User: The target is a DUF1476 domain-containing protein from Lichenibacterium.

Target sequence: MTTFDDRERAFENLFAHDQDLAFRAQARRNRDIGLWAAGQLGQSGEAADLYASQVLMASVEKGGTEAVIAKVREDLARHGVAVSDHQIRHRMDEMLASAIDHVKHD

Starting minibinder: DGEPVLIAKRARAVVVDFPNQEFELIEFFDENGKLVAKAIRDKDGNIYMFIDGKKRLVEVIRDKDDNYYARIIN

Advisor: All structures here are predicted, and the verdicts on binding are computed from their interfaces, not measured.

User: What does R62Y/K64Y do to the binder?

Advisor: Binder R62, on strand 5, hydrogen-bonds to the backbone of target N13 and L14, while K64, in a loop, has no steady partner. The candidate ranks far lower than the start. The binder docks differently, with Y62 against target T2, T3 and R7. Losing arginine's hydrogen bonds may release the target loop, though the swaps are not separated.

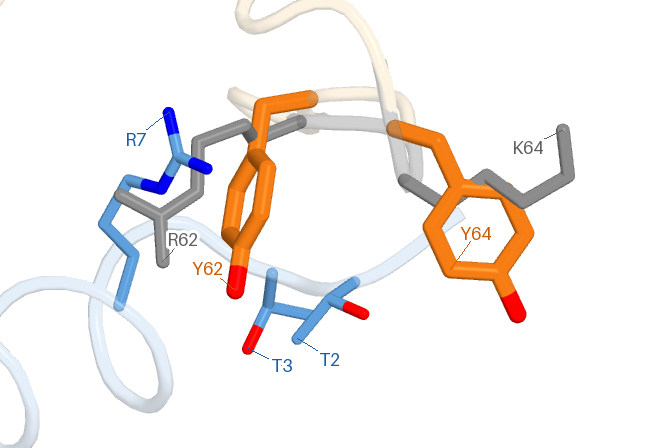
R62Y/K64Y near target T2, T3 and R7, with the old binder overlaid on the new pose (old side chains gray, new orange, target residues blue). Here and below, any dashes link polar atoms that lie close in one sampled model; the discussion ignores those that don't recur across predictions.

User: What about R41N?

Advisor: R41, on binder strand 3, rests against target F15. This swap is expected to hurt badly, and no reliable binding arrangement emerges. Asparagine may be too short to cover the aromatic ring as arginine does.

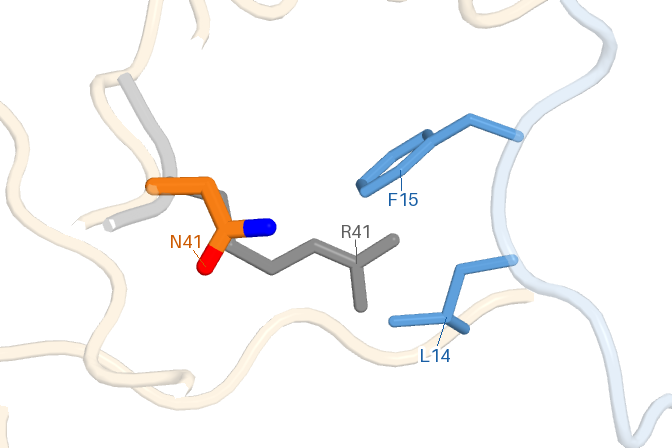
R41N overlaid on the earlier pose, beside target L14 and F15.

User: And R12W/I61K?

Advisor: On binder strand 1, R12 forms a salt bridge with target D20 and touches D18 and F23. Binder I61, on strand 5, meets target F4. The pair ranks far lower, with its docking uncertain. A lost charge pair and a lost hydrophobic contact are both plausible causes.

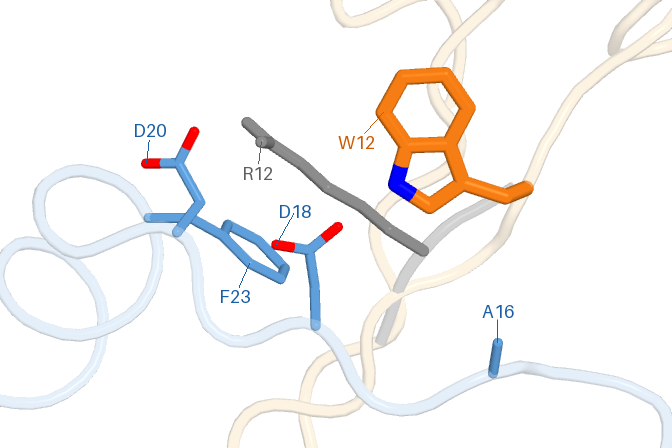
R12W overlaid on the earlier pose, near target D18, D20 and F23.

User: How does A13L/F18M fare?

Advisor: Binder A13, on strand 1, touches target F15 and pairs with the backbone of A16 and D18. The binder's loop residue F18 lies against target R31, L35, D49, A52 and L56. This candidate ranks lower. The binder shifts: L13 adds target F11 and H17 but loses the A16 bond, and M18 keeps only R31, D49 and A52. Leucine's bulk may disturb the backbone pairing, but either swap could be responsible.

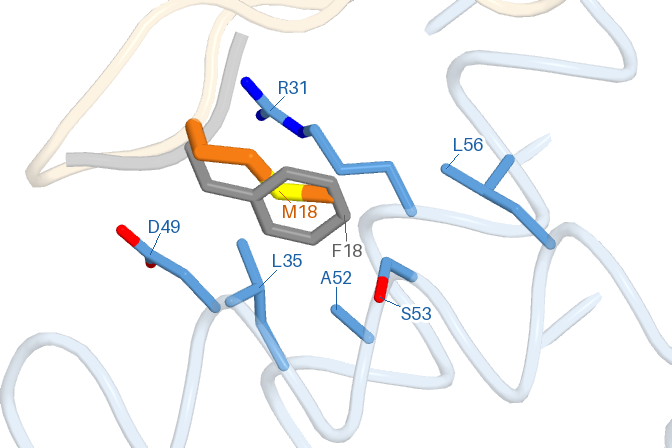
F18M among target R31, L35, D49, A52 and L56.

User: What happens with R12E alone?

Advisor: This reverses the charge that pairs with target D20, and it is expected to hurt. Binder E12 loses the salt bridge and the F23 contact, and sits close to the negative D18, which suggests repulsion. Elsewhere, binder R62 lets go of target L14.

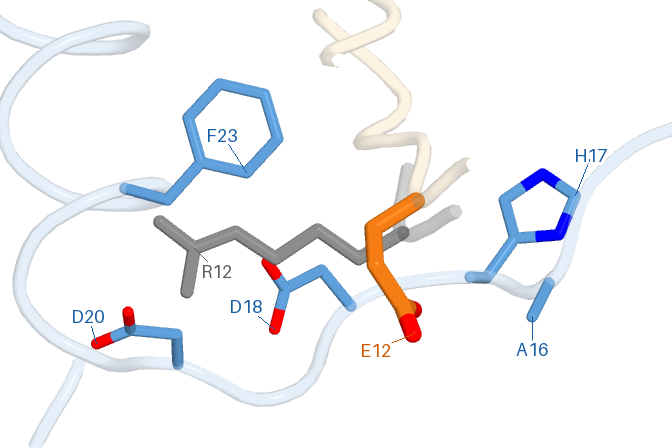
R12E beside target D18, D20 and F23.

User: What about L25Q/R62Y?

Advisor: Binder L25, on strand 2, contacts target A27 and L56, while R62 holds the backbone of target N13 and L14. The result ranks far below the start, without a dependable placement. Glutamine may be too polar for that hydrophobic patch, although R62Y could also account for the drop.

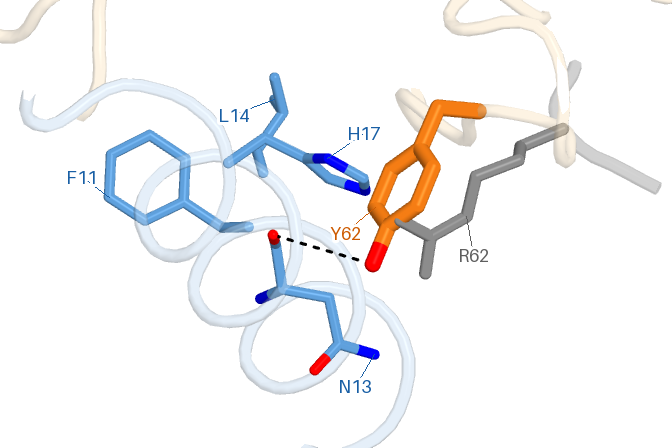
R62Y near target N13 and L14.

User: And R12Y/F18L?

Advisor: These replace the binder's salt bridge to target D20 and its ring against the R31 and L56 region. Together they are expected to hurt greatly, and the predictions settle on no clear complex. Tyrosine lacks arginine's charge and leucine is smaller than phenylalanine, but this candidate alone cannot tell which matters.

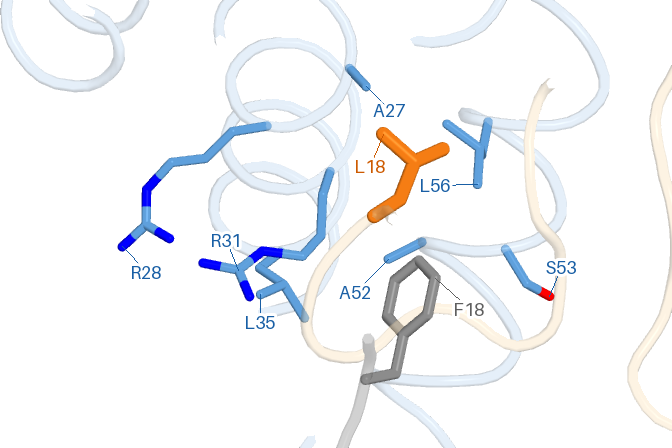
F18L overlaid on the earlier pose, near target R31, L35, A52 and L56.

User: What does V16Q do?

Advisor: V16, on binder strand 1, nestles against target R31 and L56. Glutamine here ranks far lower and leaves the binding mode unresolved. A longer, polar side chain probably fits poorly where a compact hydrophobic one meets L56.

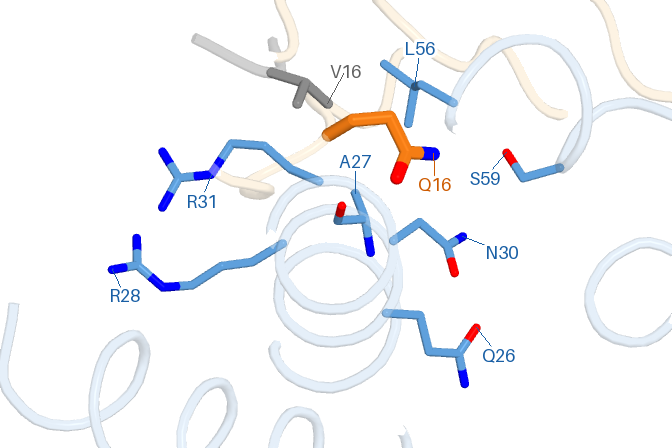
V16Q overlaid on the earlier pose, near target A27, R31 and L56.

User: How about R12S/D17F?

Advisor: Both sit on binder strand 1, where R12 pairs with target D20 and the backbone of D17 hydrogen-bonds to target R31. The candidate ranks far lower, with no trustworthy docking, so the start remains the running best. Serine cannot form the salt bridge, and phenylalanine may suit the positive R31 less than aspartate does.

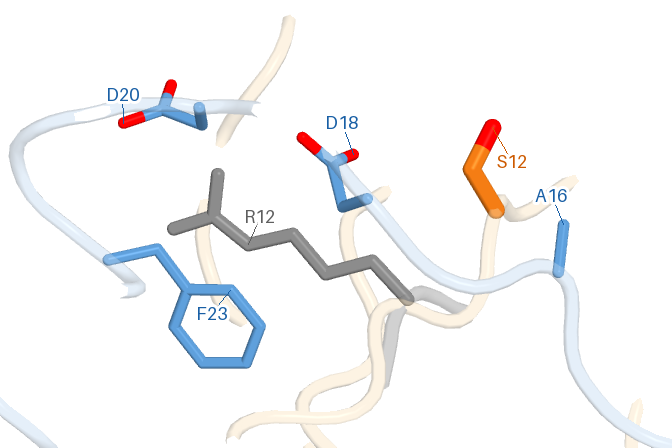
R12S overlaid on the earlier pose, near target D18, D20 and F23.

User: And P19N?

Advisor: P19, in the loop after binder strand 1, touches target D49. The swap is expected to help, and this candidate becomes the running best. The backbone of N19 now hydrogen-bonds to D49. Proline has no backbone NH, so replacing it likely supplies a donor for that carboxylate.

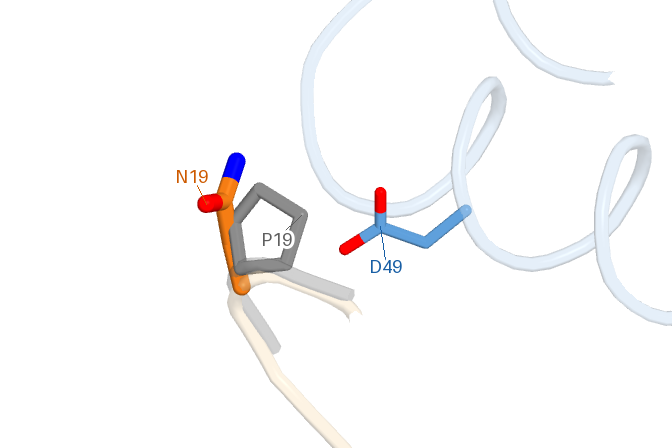
P19N beside target D49.

User: With P19N carried forward, what does E24I do?

Advisor: Binder E24, on strand 2, hydrogen-bonds to target H17. Isoleucine ranks far lower than the running best, and the binder's position becomes uncertain. Its side chain cannot make that bond, which may explain the loss.

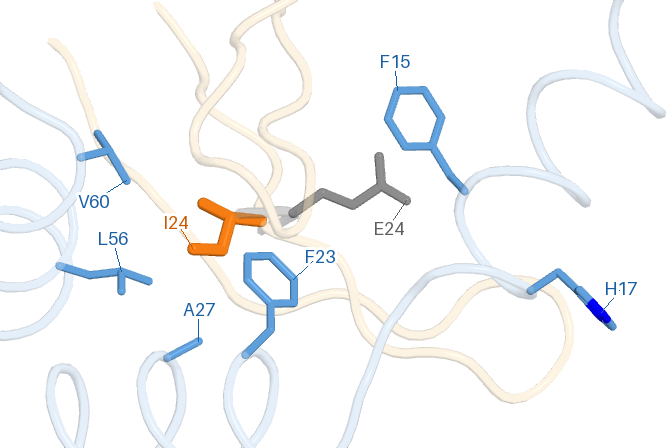
E24I near target F15, H17 and F23.

User: What about K38E/F50Y?

Advisor: K38, on binder strand 3, leans on target V60, and F50, on strand 4, covers target M57, V60 and E61. These swaps are expected to hurt severely, and no convincing complex appears. Glutamate might be repelled by E61, or tyrosine's hydroxyl might be awkward to bury.

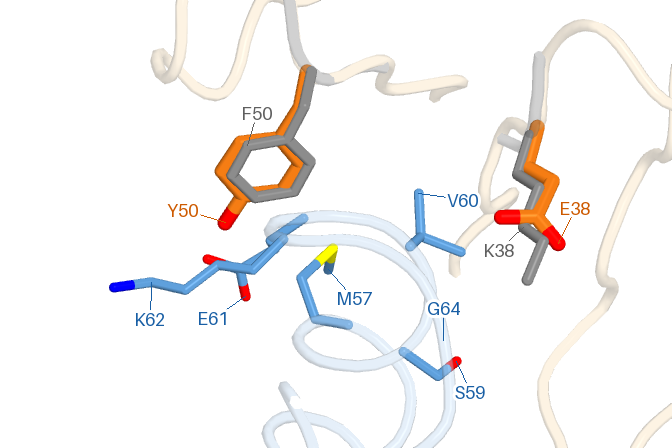
K38E/F50Y overlaid on the earlier pose, near target M57, V60 and E61.

User: How does F18L/N20S compare?

Advisor: In the running best, F18 contacts target R31, L35, D49, A52, S53 and L56, and its loop neighbor N20 bonds to D49 through backbone and side chain. This candidate ranks higher, so both swaps are kept. Binder L18 gives up L35 and L56, S20 preserves both kinds of bond, and N19 adds a side-chain bond to D49. Smaller residues may let the loop close around that aspartate, though neither swap can take sole credit. Since leucine is acceptable here, R12Y looks the likelier culprit in R12Y/F18L.

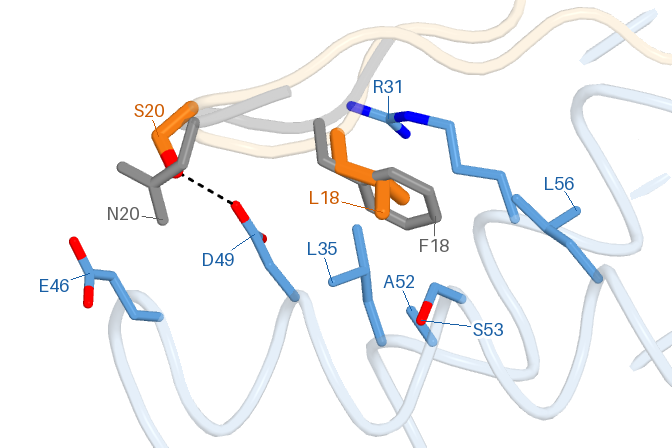
F18L/N20S near target R31, D49, A52 and S53.

User: And Q21S/E22Q?

Advisor: Binder Q21, in the same loop, touches target D49, while E22, on strand 2, has no lasting contact. The pair is expected to help and joins the running best. S21 hydrogen-bonds to D49 through both backbone and hydroxyl, while Q22 still lacks a partner. Binder V14 also gains target A27, and R62 bonds to the backbone of target N13. Fuller hydrogen bonding around D49 is a plausible reason, but removing the charge of E22 could contribute.

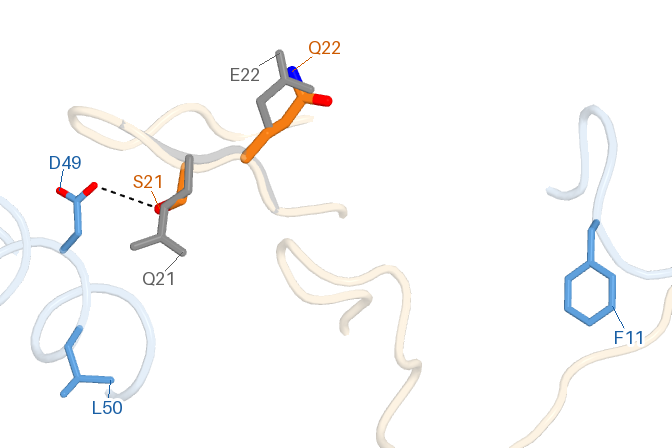
Q21S/E22Q with target F11, D49 and L50.

User: What does V14L/E24N do?

Advisor: V14, on binder strand 1, fits against target F23, R24 and A27, and binder E24 bonds to target H17. The candidate ranks lower and is set aside. Binder L14 loses A27, and N24 trades the H17 bond for contact with target F11. Other packing rearranges too, with binder L25 moving from target L56 to F23. Leucine may be too bulky, or asparagine too short to reach H17.

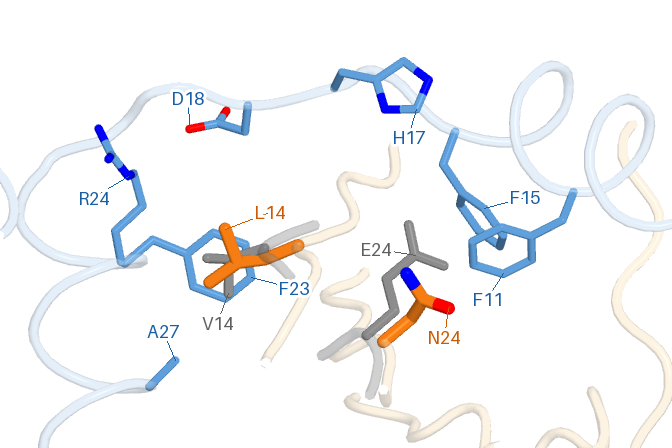
V14L/E24N near target F11, H17, F23, R24 and A27.

User: And L18S?

Advisor: In the running best, L18 touches target R31, D49, A52, S53 and, once again, L56. Serine is expected to hurt a great deal. It keeps R31 and hydrogen-bonds to D49, but the rest of its packing disappears, and binder V14 and V16 lose target A27 and L56, respectively. An extra polar bond apparently cannot replace hydrophobic bulk here.

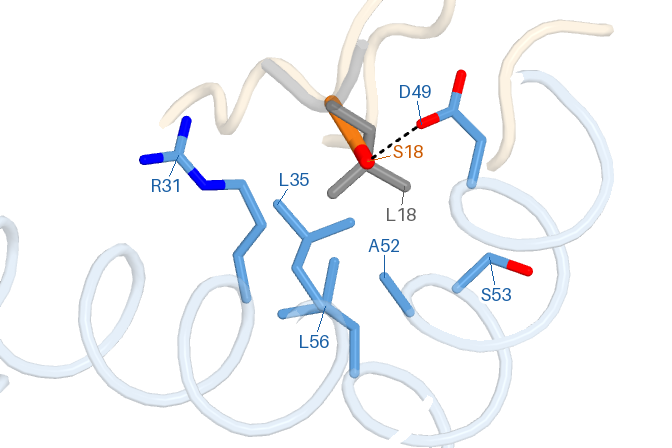
L18S among target R31, D49, A52, S53 and L56.

User: Which design is best overall?

Advisor: The one carrying F18L/P19N/N20S/Q21S/E22Q. It ranks far higher than the start, and its interface is confidently predicted.

Final sequence: DGEPVLIAKRARAVVVDLNSSQFELIEFFDENGKLVAKAIRDKDGNIYMFIDGKKRLVEVIRDKDDNYYARIIN

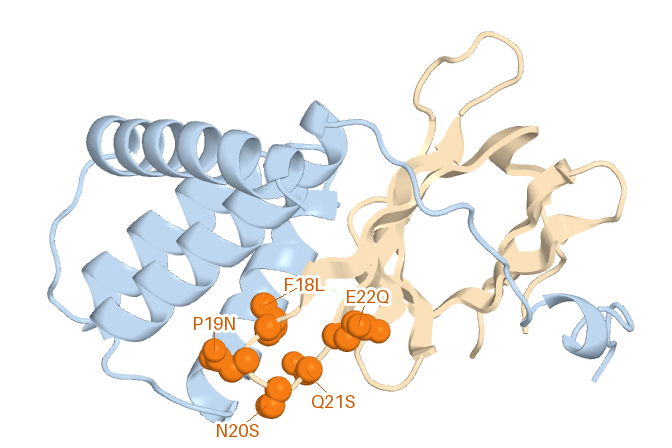
The final complex, with the target pale blue, the binder pale orange and side chains that differ from the start as orange spheres.

User: What does this target want from a binder?

Advisor: The predictions favor a loop that surrounds target D49 with hydrogen-bond donors: small polar residues with free backbone NH groups at binder positions 19 to 21. Beside it, position 18 should stay hydrophobic, and leucine suffices.

Against the target's helices, they favor compact nonpolar residues, most clearly binder V16, with V14 and L25 supported only by paired swaps. Binder K38, I40 and F50 cover the patch around target V60, though their individual importance is untested.

Along the target loop from N13 to D20, they favor positive R12 facing the aspartates, long R41 near F15 and a hydrogen-bonding E24 at H17. Small A13 for backbone pairing and R62 as a donor probably matter too. The changes to avoid are removing the charge at binder position 12, shortening 41, making 24 nonpolar, and putting polar side chains at 16 or 18.